# Mutational analysis of a nanobody designed against a 4VR domain protein

The target was the 4-vinyl reductase 4VR domain-containing protein of *Sorangium cellulosum*.

Target sequence, possibly a single domain of the protein: MRVAQYVAFRSGIEVRAANLQTLFAAPGRAYLPMIMKIMIKHGLHQLMAIDWLPMQLWLDAQREIADTIGEHTLFALGKKAPEVVAWPTGIDTIEAALASIDVAYHLNHRMDGEPMCDLRTGVMKEGIGHYRCRASGDRSIAVVCDTPYSTELERGLITGTARRLEPAAEVTLDETQPTRRRGGDSCTFLVRW

Starting nanobody, numbered sequentially rather than by an antibody scheme: QVQLQESGGGLVQAGGSLRLSCAASGYTDGINWTGWYRQAPGKEREFVAAIFSSGTIVYADSVKGRFTISRDNAKNTVYLQMNSLKPEDTAVYYCAARKLFLGATDYWGQGTQVTVSS

Modelled complex:
């Protein structure tokens, strides 16, 4: 199955509104008024009123942010999210932090009203893609993403998450592997520190 | 654990003003926003206003220009200044706060009655 960027795998997939509220929690972004205008245009003005929003609306807004403001803004948004959220105790290595992204991703989505992760058992449902981590050498981790989200938003999220534990971490898109913007099913990000 | 305590509700004539206060106590680290919701009898709870940790403020359309939310960090208190009150603003006003991540955690006050007479 080809994983297109900005296209949800099916109707009925929703994202938790609280996940988008991180946009307002981050300190002073020069583009916040423009981002909010785009969000409202795509029907995302109810972030404080409802708990769940159609994933496709957020994906459409990401596409317009990329086209109108630039992908650098999506990278910045992704990078700030892990900086403003509350982290559970016990995530104290870069490996654990990066592995937690997939769990958080599934906890913040639901399909047909059912959560994509059961917090009690840790069991994840399929249908929204993953952030899959693999060791890729000394002080190096590969993160393979087959989600429909913006590549730069994903790279930002991985960067902010990694730098929480390893401030010198650098995250690059591996162009020698498939990329979704070139028609592949996934993107591979290399985290080095 | 976060506790939220409202004060400042009451009875006021249409066109009047009230100032609500919400004092936060307990473990307040990690709160991403504090704000106000209201619920009139027989109606769904609705969003009023919120102030984020960044200082960003969001208002419901029904209160823009009439209500002002603000924060005193030294007192861990958020205020809602309500001006030009209308009978349709009559409701129980709830202070709410949210910590984000892993299913978001909400904290609610007990509510304070605001009654606007015509």
């Amino acid at each position: 199955m080809r994983v297109a960027q900005y296209v949800a795998f099916r109707s009925g997939i929703e994202v938790r509104a609280a996940n988008l509220q991180t946009l307002f929690a981050a300190p002073g972004r020069a583009y916040l008024p423009m981002i909010m205008k785009i969000m409202i245009k795509h029907g995302l003005h109810q972030l404080m009123a409802i708990d769940w929003l159609p994933m496709q609306l957020w994906l459409d807004a990401q596409r317009e942010i990329a086209d109108t403001i630039g992908e650098h803004t999506l990278f910045a948004l992704g990078k700030k999210a892990p900086e403003v959220v509350a982290w559970p105790t016990g995530i104290d290595t870069i490996e654990a932090a990066l592995a937690s992204i997939d769990v958080a991703y599934h906890l913040n989505h639901r399909m047909d009203g059912e959560p994509m992760c059961d917090l009690r058992t840790g069991v994840m449902k399929e249908g929204i893609g993953h952030y899959r981590c693999r060791a890729s050498g000394d002080r190096s981790i590969a993160v393979v993403c087959d989600t429909p989200y913006s590549t730069e938003l994903e790279r930002g999220l991985i960067t902010g998450t990694a730098r929480r534990l390893e401030p010198a971490a650098e995250v690059t898109l591996d162009e020698t592997q498939p990329t979704r913007r070139r028609g592949g099913d996934s993107c591979t990000f290399l985290v080095r520190w | 654990q976060v506790q939220l305590q409202e004060s400042g509700g009451g009875l006021v004539q249409a066109g009047g003003s009230l100032r609500l206060s919400c004092a936060a106590s307990g473990y307040t680290d990690g709160i991403n926003w504090t704000g106000w919701y209201r619920q009139a009898p027989g109606k769904e709870r609705e969003f009023v206003a919120a102030i984020f940790s960044s200082g960003t403020i969001v208002y419901a359309d029904s209160v823009k220009g009439r209500f002002t939310i603000s924060r005193d960090n030294a007192k861990n208190t958020v205020y809602l200044q309500m001006n030009s009150l209308k009978p349709e603003d009559t409701a129980v006003y709830y202070c709410a706060a949210r910590k984000l991540f892993l299913g978001a955690t909400d904290y609610w006050g007990q509510g304070t009655q605001v009654t606007v007479s015509s």

Nothing was measured at the bench; all structures and effects on binding were computational predictions.

## 1. N32D and F52Q

The first round combined N32D in CDR1 with F52Q in CDR2. Binder Asn32 had hydrogen-bonded to the backbone of target Val84, while binder Phe52 lay against the target's Gln21, Phe24, Ala25 and Met48. The double mutant underperformed the starting design in silico by a wide margin and was discarded.

Asp32 contacted target Val85 and bonded to the Ala86 backbone, but Gln52 only grazed the surface, and binder Thr56 lost its hold on target Phe24. Removing an aromatic ring from a largely nonpolar patch was a plausible cause, although the mutations were not separated.

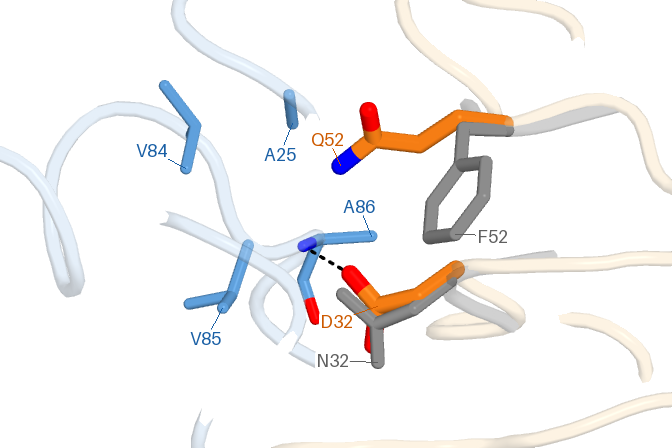
N32D and F52Q near target Ala25, Val84, Val85 and Ala86, with the old binder superposed on the new pose (old side chains gray, new ones orange, target residues blue). Each close-up shows one of several predicted models, with close polar atoms joined by dashes; the discussion ignores those that don't recur across predictions.

## 2. G103D and A104V

Two CDR3 residues changed next: Gly103, which had brushed target Asn108, and Ala104, which had brushed target Ala18. Predicted binding was essentially unchanged, and the starting design remained the parent sequence.

Asp103 found no stable partner, whereas Val104 reached target Arg16 and Leu119. Such gains may have been offset by lost hydrogen bonds, from binder Arg98 to target Gln21 and from binder Leu100 to target Ala86.

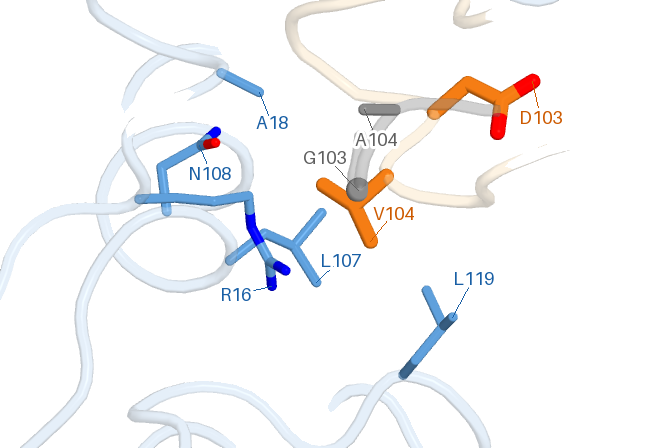
G103D and A104V with target Arg16, Ala18, Asn108 and Leu119.

## 3. V58F

Val58 in CDR2, only marginally in contact with target Met48, became phenylalanine. Predicted binding was improved, and V58F entered the parent sequence.

The ring rested against the target's Phe24, Met36, Leu47 and Met48. It probably covered a hydrophobic patch that valine had been too short to reach.

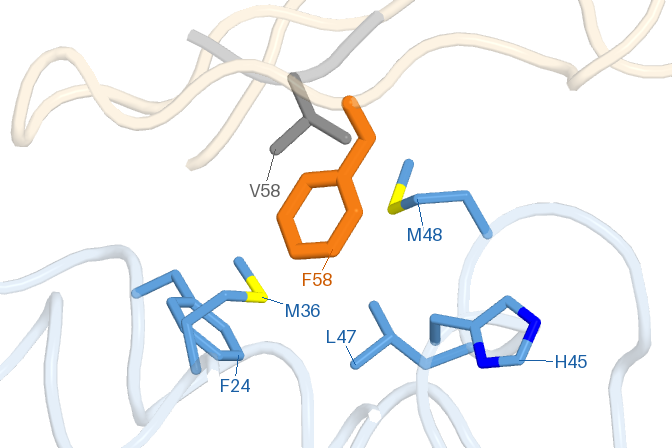
V58F with target Phe24, Met36, Leu47 and Met48.

## 4. F52V

Valine replaced binder Phe52, whose ring had covered target Gln21, Phe24 and Met48. The mutation was predicted to be strongly deleterious and was dropped.

No reliable pose emerged, so new contacts could not be assigned. A small branched side chain presumably could not span the same surface, despite being hydrophobic.

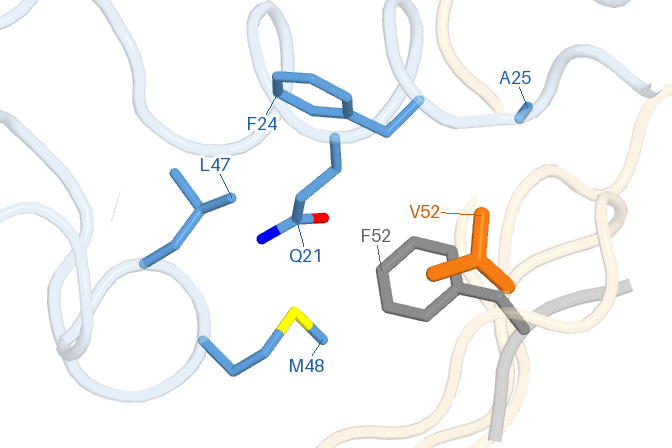
F52V with target Gln21, Phe24, Ala25 and Met48.

## 5. S54D

Ser54 in CDR2 had formed a hydrogen bond with the backbone of target Phe24. With aspartate in its place, predicted binding was sharply reduced, and serine was retained.

Asp54 contacted target Phe24, Ala26 and Pro27, but now bonded to Phe24 through its own backbone. Unlike a hydroxyl, a carboxylate cannot donate a hydrogen bond, and its charge may also have been costly against these nonpolar residues.

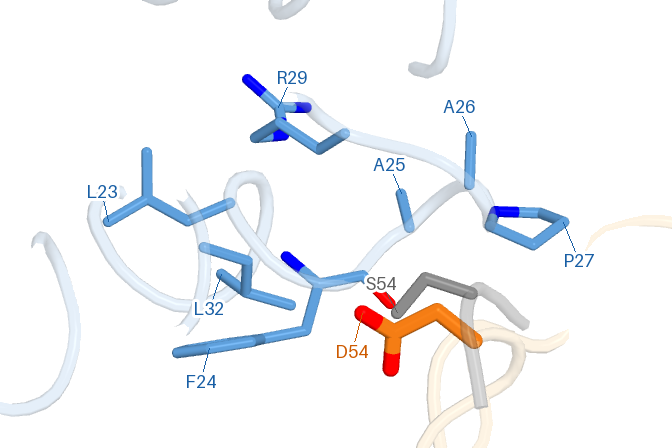
S54D beside target Phe24, Ala25, Ala26 and Pro27.

## 6. F52W

This round exchanged binder Phe52, seated on target Gln21, Phe24 and Met48, for tryptophan. The variant greatly underperformed the parent sequence in silico and was set aside.

The pose shifted, leaving Trp52 on target Gln21, Thr22 and Ala25, and binder Ser53 and Ser54 lost their hydrogen bonds to the target backbone. The indole appeared too large to fit without displacing CDR2.

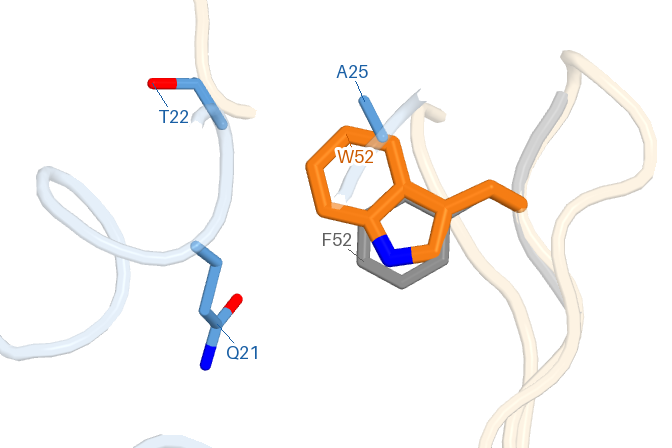
F52W with target Gln21, Thr22 and Ala25, the old binder superposed on the new pose.

## 7. R98Q

Arg98 in CDR3, a hydrogen-bond partner of target Gln21, was mutated to glutamine. Predicted binding was reduced, so arginine stayed.

Gln98 preserved that bond, although binder Phe58 lost contact with target Leu47. The missing positive charge may have mattered, since arginine had paired with target Asp51 in the starting model, but that salt bridge was not a constant feature.

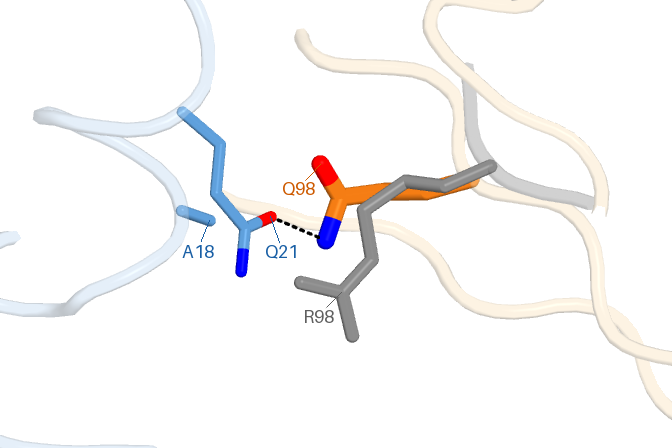
R98Q with target Ala18 and Gln21.

## 8. S54Q

Glutamine was substituted for binder Ser54, which had bonded to the main chain of target Phe24. The change was predicted to be deleterious and was not kept.

Gln54 lay along target Phe24, Ala25 and Ala26, and its backbone bonded to target Arg29. These additions apparently did not compensate for losing serine's short polar link.

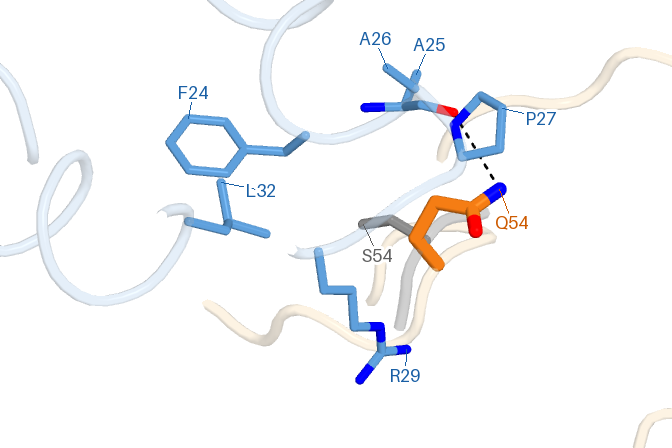
S54Q with target Phe24, Ala25, Ala26 and Arg29.

## 9. F52L and F101V

Two binder phenylalanines became aliphatic: Phe52, which had contacted target Gln21, Phe24 and Met48, and Phe101 in CDR3, which had rested on target Ala86. Predicted binding was greatly reduced, and neither mutation was adopted.

Val101 still touched target Ala86. Leu52 kept target Phe24 and Met48 but lost Gln21, while binder Thr56 and Phe58 both disengaged from Phe24. This suggested looser packing around CDR2, without excluding a cost from F101V.

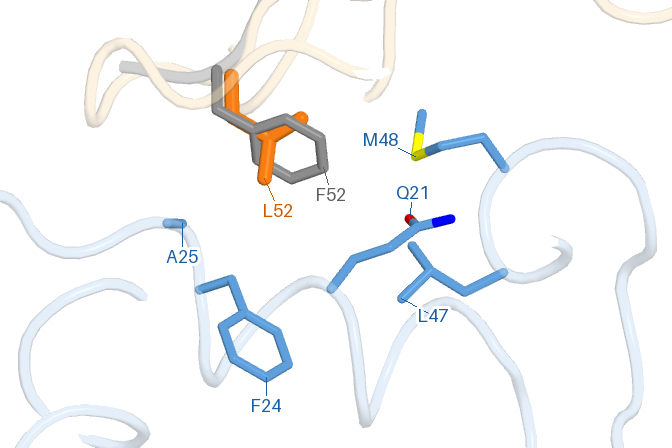
F52L with target Gln21, Phe24, Leu47 and Met48.

## 10. S54L and R98H

Both binder residues in this round had made hydrogen bonds, Ser54 to the backbone of target Phe24 and Arg98 to target Gln21. Together, their replacements were predicted to be highly deleterious, and the parent sequence stood.

The complex could not be modelled with confidence. Disruption of both polar links was possible, but there were no dependable contacts from which to judge either mutation.

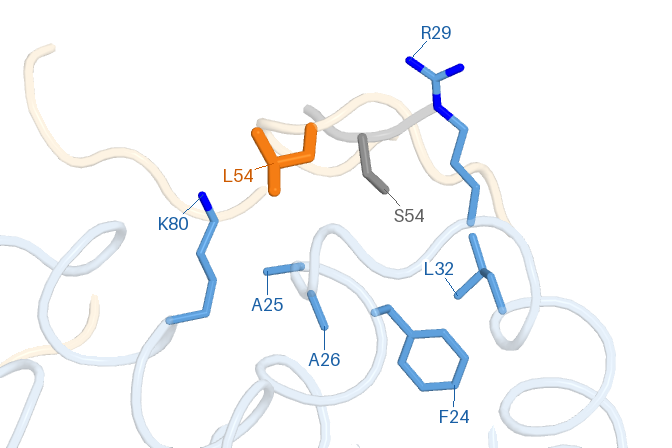
S54L in the double mutant, with target Phe24, Ala25, Ala26 and Arg29.

## 11. S54L

S54L was then made alone, again removing the binder serine bonded to target Phe24. This variant also underperformed severely in silico and was rejected.

Leu54 touched target Ala25, Ala26 and Pro27 without replacing the hydrogen bond, and neighbouring binder Ser53 lost its bond to Ala25. S54L thus sufficed for a large predicted loss, probably because nonpolar contact could not stand in for these bonds.

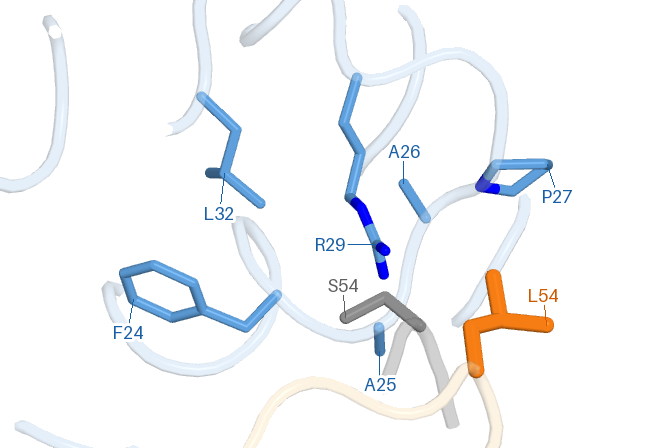
S54L alone, with target Phe24, Ala25, Ala26 and Pro27.

## 12. N32Y and S53T

Binder Asn32 had touched target Ala25 and bonded to the Val84 backbone, while binder Ser53 had bonded to the Ala25 backbone. With tyrosine and threonine in their respective places, the design outperformed the parent sequence in silico, and both mutations were carried forward.

Tyr32 lay across target Gln21, Thr22 and Ala25 and hydrogen-bonded to the Ala18 backbone. Thr53 preserved serine's bond, binder Ser54 gained a main-chain bond to target Ala25, and binder Arg98 regained its salt bridge with target Asp51. Broader coverage of the helix by tyrosine or a steadier CDR2 could have contributed; neither mutation was tested alone.

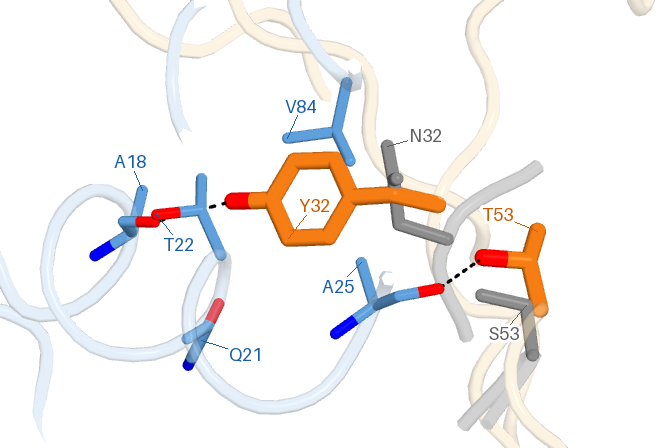
N32Y and S53T with target Ala18, Gln21, Thr22, Ala25 and Val84.

## 13. R98S

Binder Arg98 now touched target Ala18, bonded to Gln21 and paired with Asp51. When it was shortened to serine, predicted binding was drastically reduced, and the mutation was discarded.

No trustworthy pose was obtained. Serine was probably too short to reach any of arginine's partners.

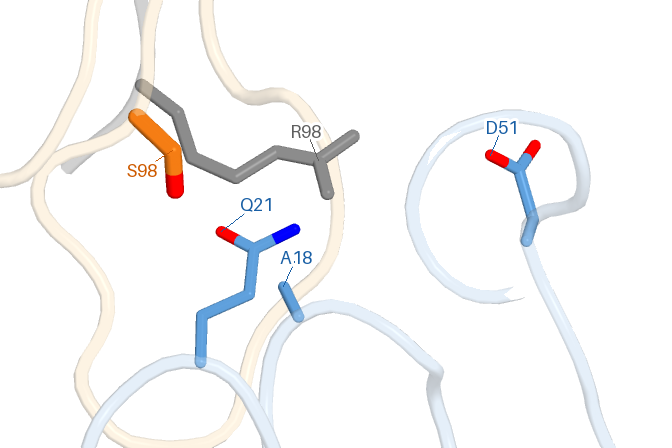
R98S with target Ala18, Gln21 and Asp51.

## 14. T53L

Leucine replaced binder Thr53, which had hydrogen-bonded to the backbone of target Ala25. In silico, the mutant underperformed by a large margin, so threonine was kept.

Leu53 made only glancing contact with that alanine. Because serine and threonine had both supported the bond, loss of the hydroxyl was the likeliest explanation.

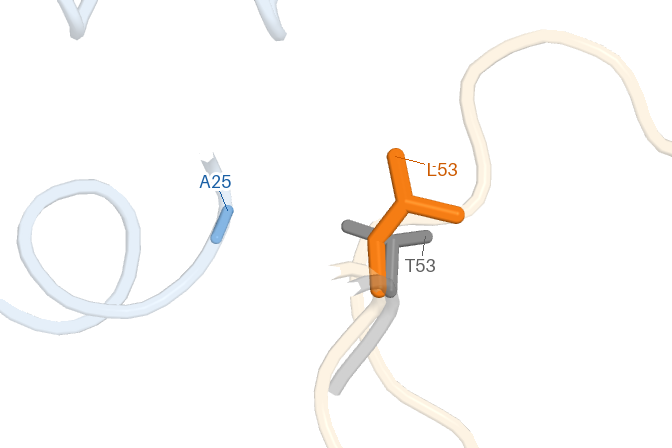
T53L beside target Ala25.

## 15. L100I

Leu100 in CDR3, linked to target Ala86 by a hydrogen bond between their backbones, became isoleucine. The mutation was predicted to be beneficial and joined the parent sequence.

Ile100 retained the bond and added packing against target Ala18 and Thr22. Branching closer to the backbone may have suited this helical surface, outweighing the loss of the binder's Arg98 salt bridge and of its Phe101 contact with target Ala86.

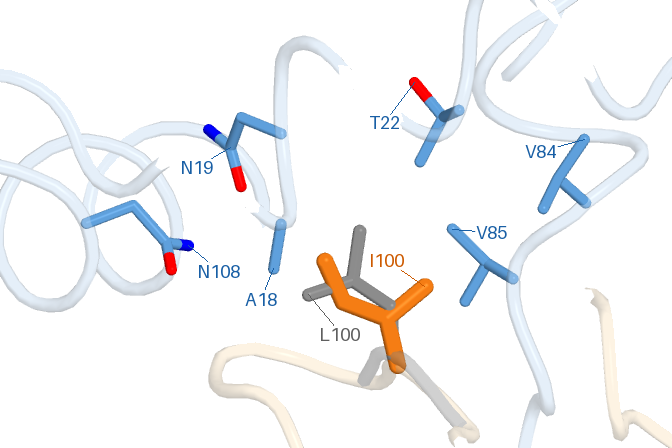
L100I with target Ala18, Thr22, Val84 and Val85.

## 16. R98E

This mutation reversed the charge of binder Arg98, which had rested on target Ala18 and bonded to Gln21. Predicted binding was reduced, and the parent sequence was retained.

Glu98 scarcely engaged either residue, and binder Tyr32 lost its bond to target Ala18. Repulsion from target Asp51 may have contributed. However, serine had cost more against its own parent sequence, suggesting that length mattered as well as charge.

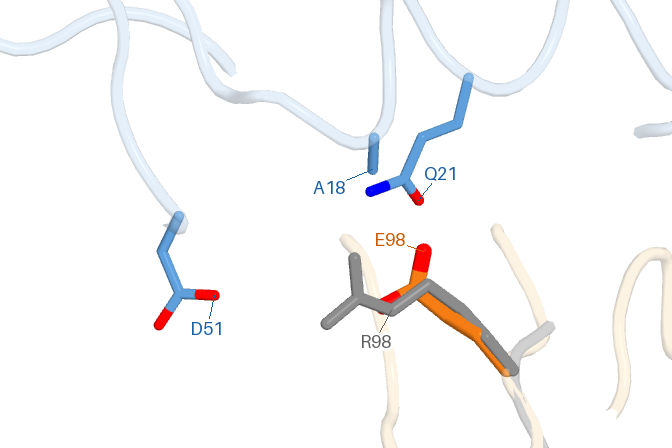
R98E with target Ala18, Gln21 and Asp51.

## 17. G30P and A50L

Gly30 in CDR1 had only skimmed target Val84 and Ala86, and Ala50 in CDR2 had lightly touched target Met48. Their joint mutation was predicted to be severely deleterious and was not adopted.

The pose was too uncertain to interpret. Proline might have distorted CDR1, or leucine might have crowded the binder rings around target Met48, but these possibilities could not be distinguished.

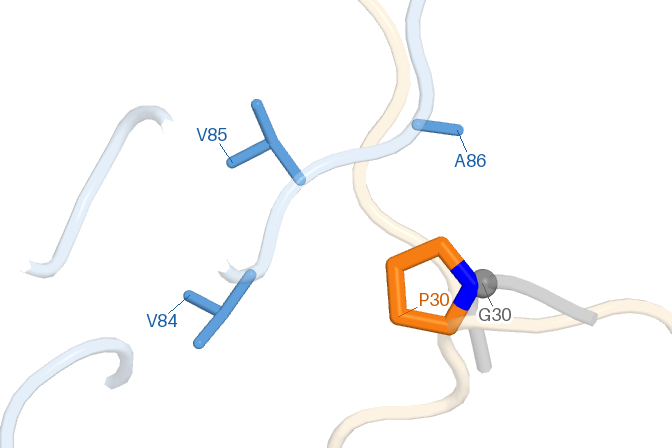
G30P with target Val84, Val85 and Ala86.

## 18. G30I

Binder Gly30, at the fringe of target Val84 and Ala86, was changed to isoleucine alone. The variant underperformed heavily in silico, and glycine remained.

Ile30 hardly touched target Ala86, so its own contacts did not explain the result. Elsewhere, binder Tyr32 lost its bond to target Ala18, and binder Trp33 and Phe52 lost packing on target Gln21 and Ala25, respectively. Glycine may have permitted a loop conformation that positioned these residues.

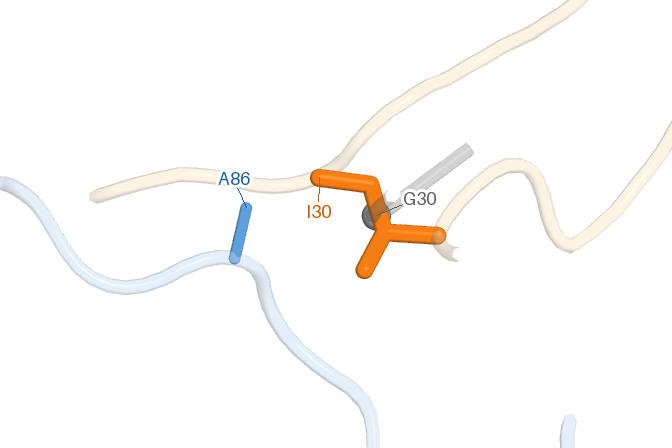
G30I beside target Ala86.

## The resulting design and the target's preferences

The best design carried N32Y, S53T, V58F and L100I. It far outperformed the starting nanobody in silico, and its interface was predicted with confidence.

Final sequence: QVQLQESGGGLVQAGGSLRLSCAASGYTDGIYWTGWYRQAPGKEREFVAAIFTSGTIFYADSVKGRFTISRDNAKNTVYLQMNSLKPEDTAVYYCAARKIFLGATDYWGQGTQVTVSS

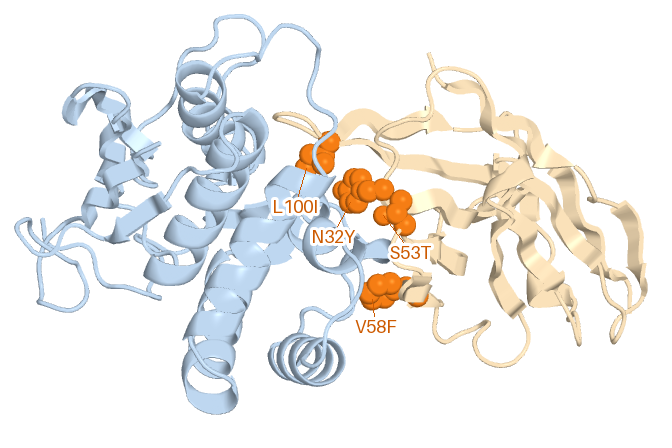
The final complex, with the target pale blue, the binder pale orange and side chains that differ from the start as orange spheres.

The predictions favored aromatic coverage of the target's hydrophobic patch around Phe24 and Met48. Binder Phe52 and Phe58 provided it, supported by Trp33 and by framework residues Tyr37 and Phe47. Phenylalanine appeared to be the best fit at position 52, since every design with a smaller, larger or polar replacement fared much worse.

Along the target backbone at Phe24 and Ala25, the models preferred small hydroxyl side chains: threonine or serine at binder position 53 and serine at 54. The target's helical face at Ala18, Gln21 and Thr22 was best served by the binder's Ile100, its long, positively charged Arg98 and its Tyr32, which was tested only alongside Thr53. Binder Phe101 and Leu102 extended the nonpolar contact, the former to target Val85, Trp87, Pro88 and Ile91, the latter to target Val103, Ala104 and Leu107.

The predictions argued against resizing binder Phe52, trading the hydroxyls at 53 and 54 for bulk or charge, shortening Arg98 or reversing its charge, and replacing Gly30. Added packing was favored where it left the central aromatic contacts and the hydrogen bonds from positions 53 and 54 in place.